# Recognizing a mixed surface on an EthD family reductase

A surface that mixes nonpolar and charged groups makes competing demands on a binder. Burying hydrocarbon releases ordered water, but burying a polar group costs hydration that a new partner must repay. This site on an EthD family reductase from an Actinomycetes bacterium posed that problem across helices, strands and loops. All structures and binding effects described here were computed, and none was measured.

Target sequence: MYKVIWATKLNAEKTREEADRHWREIHAPLMSKVPGLERYVQNLWVEALDPSVPGPEQIHLHSEAWFTDEAAYLAAMGSPEWAAVAEDSPKCFDNSGLLGAVLEERVMFERGA

Starting binder, an 84-residue miniprotein: MRRRRIQEIFERIEEGEDPEEVLEEIREFLREERRSGDPRDVRRLIRQIYFFAFAHLSSKDPEVIEFVRRLLRLLSKFNRRVEQ

Folding the sequences together gives this model.
Amino acid sequence: MYKVIWATKLNAEKTREEADRHWREIHAPLMSKVPGLERYVQNLWVEALDPSVPGPEQIHLHSEAWFTDEAAYLAAMGSPEWAAVAEDSPKCFDNSGLLGAVLEERVMFERGA
Amino acid sequence: MRRRRIQEIFERIEEGEDPEEVLEEIREFLREERRSGDPRDVRRLIRQIYFFAFAHLSSKDPEVIEFVRRLLRLLSKFNRRVEQ
Repeated sequence: MYKVIWATKLNAEKTREEADRHWREIHAPLMSKVPGLERYVQNLWVEALDPSVPGPEQIHLHSEAWFTDEAAYLAAMGSPEWAAVAEDSPKCFDNSGLLGAVLEERVMFERGA
Repeated sequence: MRRRRIQEIFERIEEGEDPEEVLEEIREFLREERRSGDPRDVRRLIRQIYFFAFAHLSSKDPEVIEFVRRLLRLLSKFNRRVEQ
């Protein structure tokens, strides 16, 4: 699996509830159509553990995506389905401070697995 | 084109450079890197350009947004034509 993470902020021109609803109900279905995307997880941040970061500057969420492999990821980025995701993104996010990384995922322990 | 120069592309548009000229510069750079560069470096470059383009769809400047849309179309065509 080829894992990518994106961390960003909710669109400030909407209420948090409106932006989060858009993310869940519109953005996620668009993501589900992306070829080669095997798993997609939304993580809404409910509380920042560092209280010194001002709320508008805080990361509000991060997404996790697992693609079949690197080739699948690159093909996905060039797909019309991803173009639809890209067009939708600013409706629920403010990506001016977008963070992203390609990850090597390592499951070091699972209790009861 | 270095990672710093990729980020500067969007500043050049904000400063009033002709989007057609910037897009052609990017197209020629990508073609040259594909012909003479390490395929791993070309893939990394493409991933970086996609990331910055995606981020700039949140711009408040309509000219930047339109440039990003055109850049994303350019990248999509480049990916398909050159075999992944």

The binder met the target mainly through its third helix, with support from the fourth. Each variant was built from and compared with the current lead, initially this starting design. All replacements were in the binder, and residues of the reductase are labelled "target".

## 1. Tyr50Trp/Arg69Ile

Tyr50Trp/Arg69Ile underperformed greatly in silico, and no reliable complex emerged. Tyr50 had rested on target Met77, while Arg69 formed a salt bridge with target Glu87. Isoleucine cannot pair with a carboxylate, and the larger indole may have fitted poorly. The starting design remained the current lead.

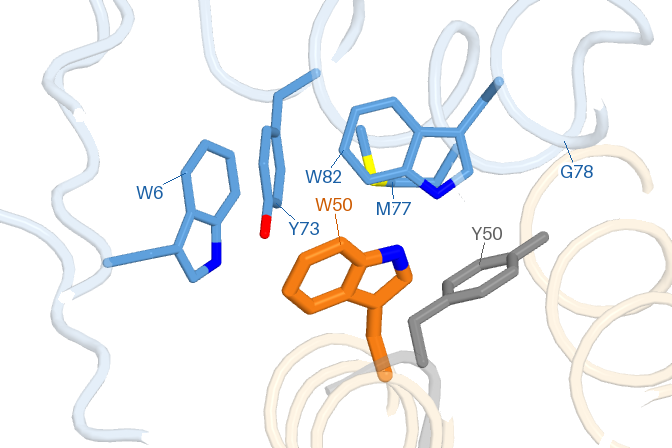
Tyr50Trp near target Met77, Gly78 and Trp82, with the old side chain gray, the new one orange and target residues blue. Throughout, dashed lines are the polar contacts of just the one model drawn; the text goes by what most predictions agree on, which may be fewer bonds.

## 2. Tyr50Phe/Leu57Phe

Predicted affinity was higher for Tyr50Phe/Leu57Phe, which became the current lead. Phe50 kept target Met77 and added Gly78, while Phe57 extended leucine's coverage of target Ala86 and Pro90 to Glu87. Binder Phe54 also reached target Leu98, and binder Asn79 met target Leu74. Broader packing probably helped, although neither replacement was tested alone.

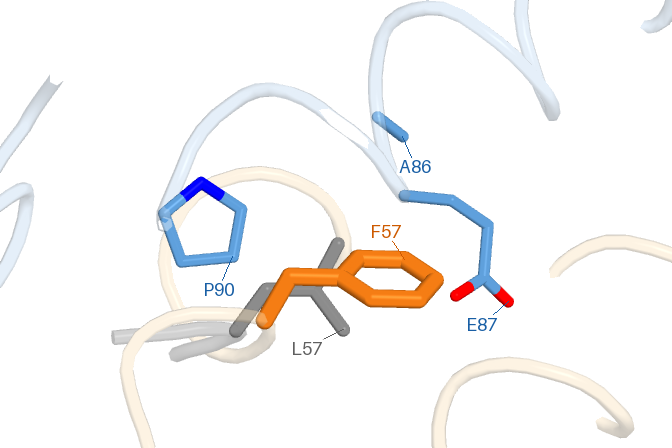
Leu57Phe beside target Ala86, Glu87 and Pro90.

## 3. Arg47Glu/Phe50Arg

Arg47Glu/Phe50Arg was predicted to be strongly deleterious, left no dependable pose and was discarded. Arg47 had hydrogen-bonded to target Tyr2 and paired with target Glu70, which a glutamate would be expected to repel. Arg50 meanwhile brought charge to the position that had covered target Met77.

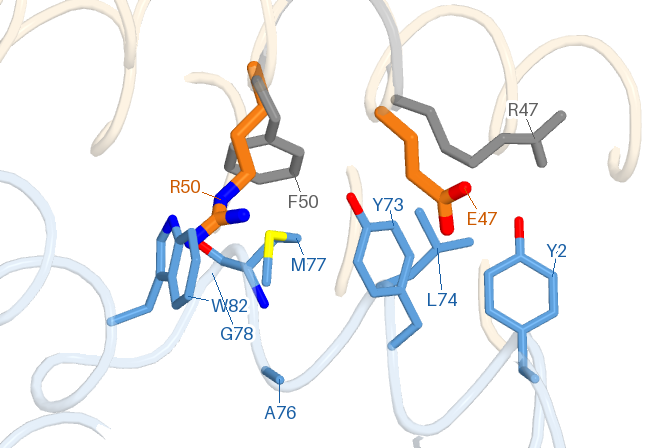
Arg47Glu/Phe50Arg laid onto the earlier design's pose, near target Tyr2, Tyr73, Leu74 and Met77.

## 4. Arg47Lys/Ala55Asp

With Arg47Lys/Ala55Asp, predicted affinity was much lower, and the current lead stood. Lys47 preserved the bonds to target Tyr2 and Glu70 but lost Leu74. Asp55 gave up alanine's contact with target Leu98, and nearby binder residues 54, 57 and 58 also lost interactions. A carboxylate beside leucine was the likelier, though unproven, cause.

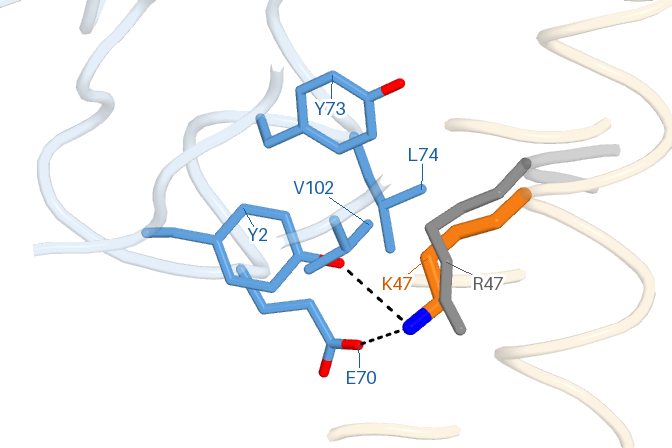
Arg47Lys among target Tyr2, Glu70, Tyr73 and Leu74.

## 5. Phe54Ala/Phe57Pro

Phe54Ala/Phe57Pro fell far behind the current lead in silico and could not be placed with confidence. Phe54 had spanned target Trp82, Val85, Ala86, Ser89 and Leu98, an area no methyl group could cover. Proline removed the neighboring ring and, lacking an amide hydrogen, may have disturbed the third helix.

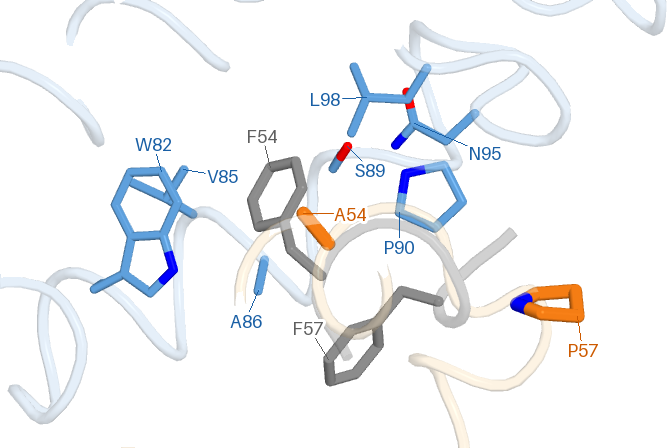
Phe54Ala/Phe57Pro facing target Trp82, Val85, Ala86, Pro90 and Leu98.

## 6. Phe57His/Asn79Leu

Phe57His/Asn79Leu was set aside after a large drop in predicted affinity. The smaller, more polar His57 lost target Pro90, and binder Phe54 lost target Leu98. Leu79 still touched target Leu74 but could not reproduce asparagine's hydrogen bond to its backbone. Both packing and polar recognition appeared to suffer.

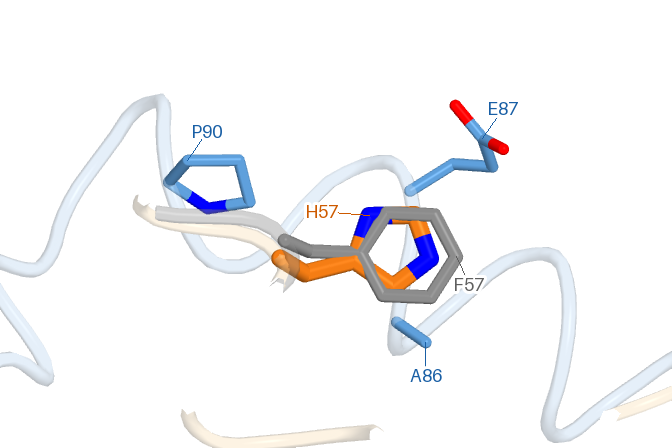
Phe57His next to target Ala86, Glu87 and Pro90.

## 7. Phe54Lys/Lys60Ala

The Phe54Lys/Lys60Ala variant badly underperformed in silico, gave no credible binding geometry and was dropped. Lysine offered a charge to the largely nonpolar patch around target Trp82 and Val85, where dehydration would probably be costly. Ala60 removed the loop side chain that had paired with target Glu13.

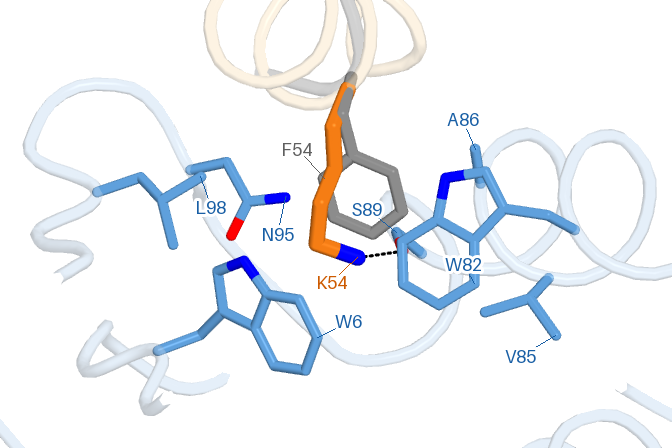
Phe54Lys near target Trp82, Val85, Ala86 and Leu98.

## 8. Ala55Gly/Ser76Lys

Ala55Gly/Ser76Lys was predicted to be highly deleterious and was not kept. Gly55 only grazed target Leu98, against which alanine had packed, and glycine tends to destabilize helices. Lys76 stayed against target Gly78 but lost serine's hydrogen bond to its backbone. Either small side chain may have been valuable.

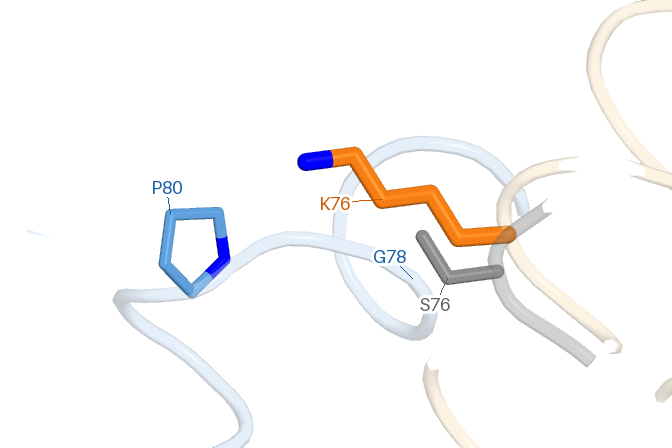
Ser76Lys beside target Gly78 and Pro80.

## 9. Phe51Ile/Phe54His

Predicted affinity fell steeply with Phe51Ile/Phe54His, which lacked a trustworthy pose and left the current lead unchanged. Phe51 had lain against target Trp6, Leu98, Leu99 and Gly100. Branched isoleucine lacks that flat face, while His54 brought polar nitrogens to the adjoining hydrophobic patch.

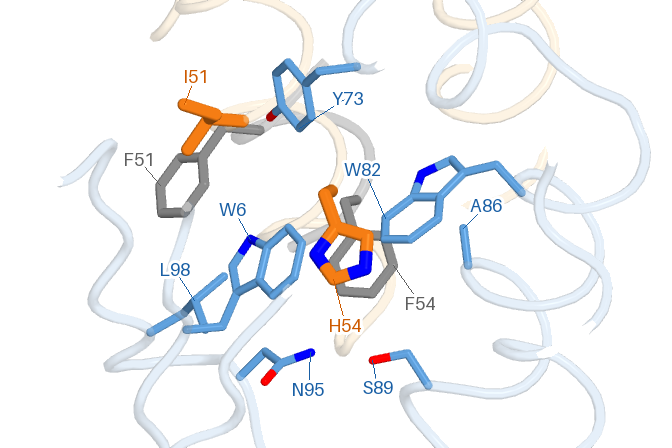
Phe51Ile/Phe54His near target Trp6, Tyr73, Trp82 and Leu98.

## 10. Phe50Asn/Phe57His

Phe50Asn/Phe57His underperformed in silico and was rejected despite new hydrogen bonds, including Asn50 to target Trp82 and His57 to target Glu87. Packing was lost between position 50 and target Gly78, binder Arg47 and target Leu74, and binder Phe54 and target Leu98. The added bonds apparently did not repay the loss of packing and hydration.

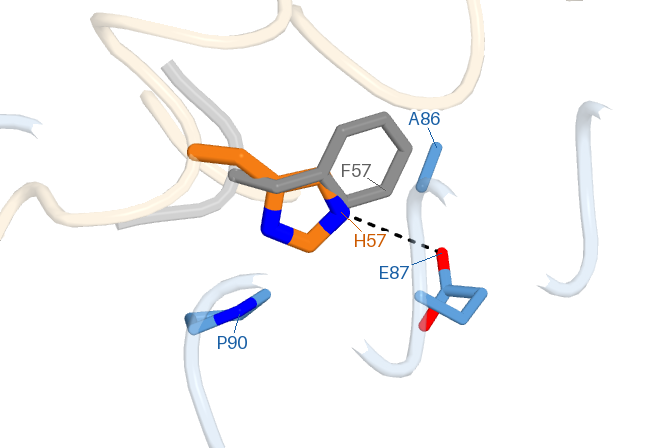
Phe57His alongside target Ala86, Glu87 and Pro90.

## 11. Ile6Val/Phe57His

For Ile6Val/Phe57His, predicted affinity was far lower, so the current lead was retained. Position 6, in the first helix, had no steady target contact before or after, and His57 kept all of phenylalanine's partners. The contacts did not explain the result, although histidine's polarity or altered packing within the binder could have contributed.

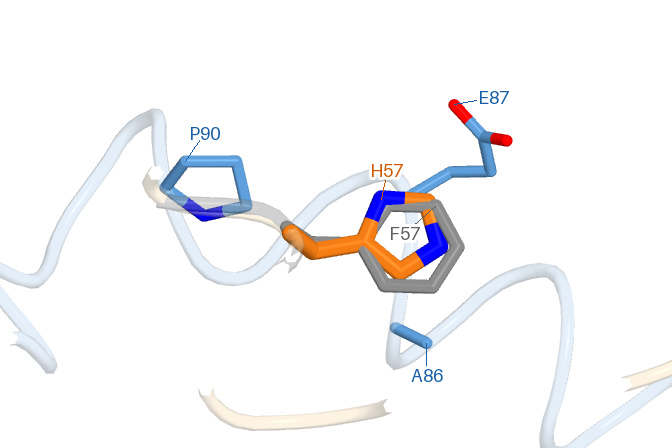
Phe57His against target Ala86, Glu87 and Pro90.

## 12. Phe57His/Arg73Asp

Phe57His/Arg73Asp also underperformed by a wide margin in silico and was abandoned. His57 lost target Pro90, and binder Arg69 ceased packing against target Glu87. Position 73 made no steady contact in either form, but its charge reversal may have been unfavorable near this acidic part of the target.

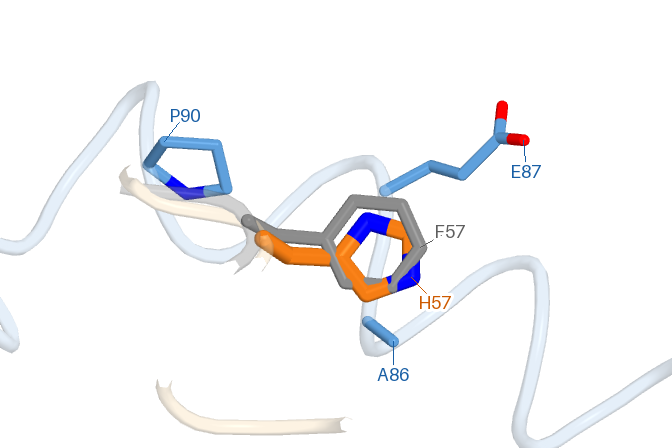
Phe57His with target Ala86, Glu87 and Pro90.

## 13. Phe54Gln/Glu83Phe

A strongly deleterious effect was predicted for Phe54Gln/Glu83Phe, and the current lead stayed. Gln54 retained only target Leu98, giving up the helical face from Trp82 to Ser89. Phe83 settled against target Leu74, which glutamate had merely brushed. That peripheral gain seemingly could not offset the central loss.

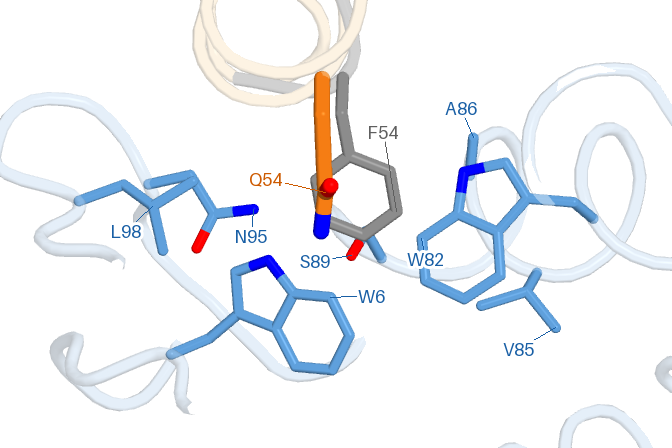
Phe54Gln near target Trp82, Val85, Ala86 and Leu98.

## 14. Arg43Glu/Phe51Leu

Arg43Glu/Phe51Leu had far lower predicted affinity, produced no convincing complex and went no further. Glu43 put a like charge where arginine had paired with target Glu70. Leu51 remained hydrophobic but offered less surface to target Trp6 and Leu98. Repulsion and poorer filling were both plausible causes.

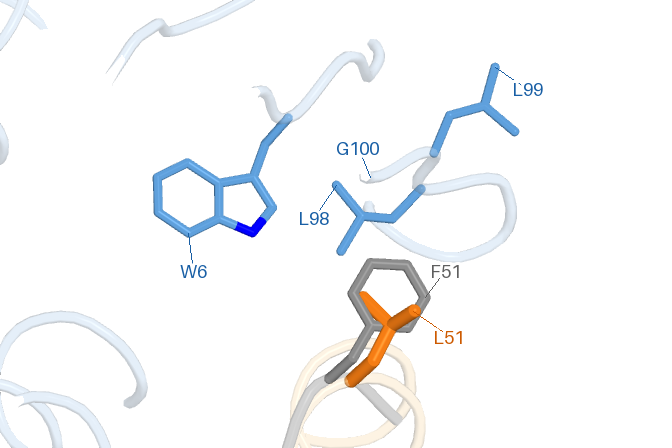
Phe51Leu laid onto the earlier design's pose, beside target Trp6, Leu98, Leu99 and Gly100.

## 15. Phe50Met/Phe54Val

In silico, Phe50Met/Phe54Val greatly underperformed the current lead, and its placement was uncertain. Flexible methionine replaced the ring over target Met77 and Gly78, and short valine replaced the ring reaching from target Trp82 to Leu98. Since both were nonpolar, size and shape seemed to matter beyond hydrophobicity.

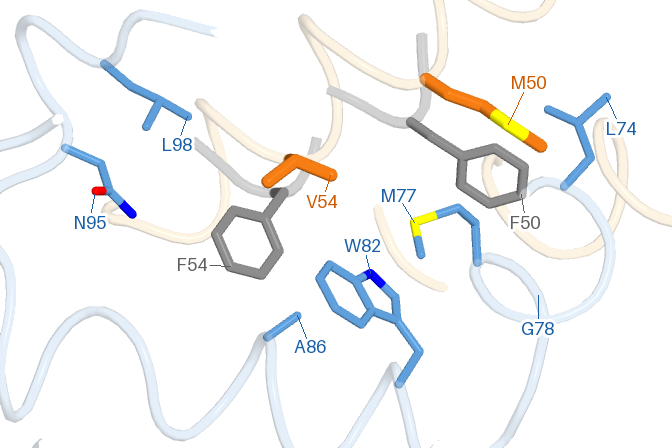
Phe50Met/Phe54Val facing target Met77, Gly78, Trp82 and Leu98.

## 16. Phe54Leu/Ser58Gln

Phe54Leu/Ser58Gln was predicted to be severely deleterious and was not adopted. Leu54 lost target Val85 and Ser89, and binder Ala55 lost target Leu98. Gln58 kept serine's hydrogen bond to the target Asn95 backbone, added another to Asp94 and touched Pro90. These gains apparently could not compensate for thinner central packing.

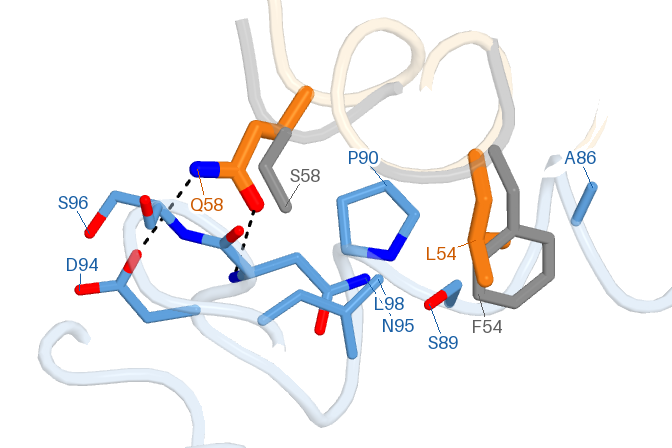
Phe54Leu/Ser58Gln near target Ala86, Ser89, Asp94, Asn95 and Leu98.

## 17. Phe57Leu/Glu83Lys

Predicted affinity was lower with Phe57Leu/Glu83Lys, which was discarded. Returning to leucine preserved target Ala86 and Pro90 but surrendered Glu87, while Lys83 made no lasting contact where glutamate had skimmed the target. This suggested that the ring at 57 had contributed to the gain in variant 2.

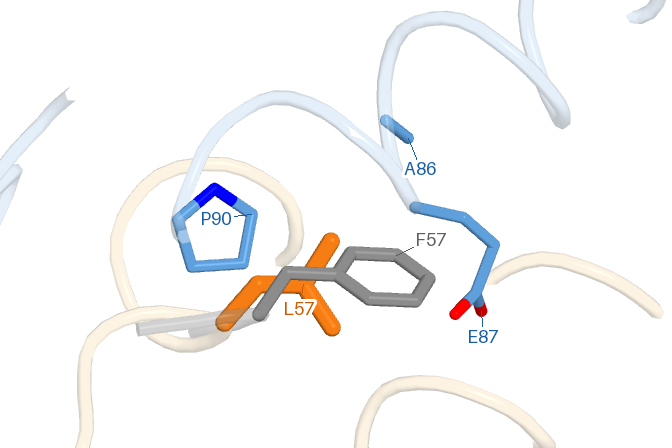
Phe57Leu beside target Ala86, Glu87 and Pro90.

## 18. Phe57Leu/Ser76Gln

Phe57Leu/Ser76Gln underperformed heavily in silico, leaving the current lead in place. Leu57 again lost target Glu87, whereas Gln76 kept both serine's packing and its backbone hydrogen bond at target Gly78. The contacts did not account for the larger decline than in variant 17, though immobilizing a longer side chain may have carried a cost.

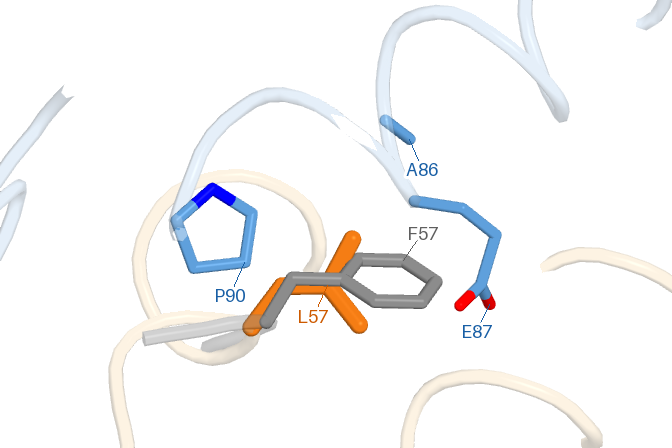
Phe57Leu facing target Ala86, Glu87 and Pro90.

## 19. Arg43Tyr/Val68Ala

Arg43Tyr/Val68Ala outperformed the current lead in silico and replaced it. Tyr43 gave up the salt bridge to target Glu70 but still packed against Leu74, while binder Arg47 exchanged target Leu74 for Val102. Position 68 had no steady target contact in either form. The ring may have covered leucine better, but an indirect benefit from Ala68 could not be excluded.

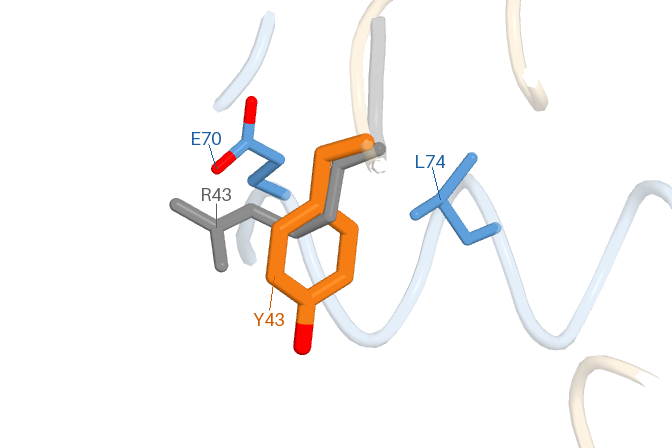
Arg43Tyr beside target Glu70 and Leu74.

## The resulting design

Variant 19 was the best design overall, carrying Arg43Tyr/Tyr50Phe/Leu57Phe/Val68Ala. It had higher predicted affinity than the starting binder and a confidently modelled interface, in which binder Arg40 and Arg47 both paired with target Glu70.

Final sequence: MRRRRIQEIFERIEEGEDPEEVLEEIREFLREERRSGDPRDVYRLIRQIFFFAFAHFSSKDPEVIEFARRLLRLLSKFNRRVEQ

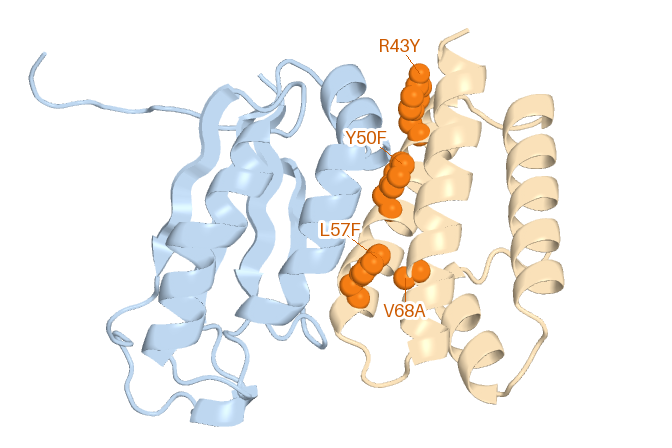
The final complex, with the target pale blue, the binder pale orange and side chains that differ from the start as orange spheres.

## What this target asks of a binder

The predictions favored a row of phenylalanines along the binder's third helix. Phe50 covered target Leu74, Met77 and Gly78; Phe51 met target Trp6 and Leu98 to Gly100; Phe54 bridged the target's Trp82 helix and Leu98; and Phe57 lay over target Ala86, Glu87 and Pro90. Tyr43 and the small Ala55 extended this packing.

Around that core, the favored designs placed arginines at binder positions 47 and 69, opposite target Glu70 and Glu87. Short polar side chains, Ser58, Ser76 and Asn79, hydrogen-bonded to the target backbone.

The predictions argued against smaller, aliphatic or polar substitutes for the phenylalanines, acidic residues facing target Glu70 or Leu98, proline or glycine in the binding helix, and long side chains at binder position 76. Because replacements always came in pairs, these preferences remain inferences, best supported at positions 54 and 57, where every departure from phenylalanine accompanied lower predicted affinity.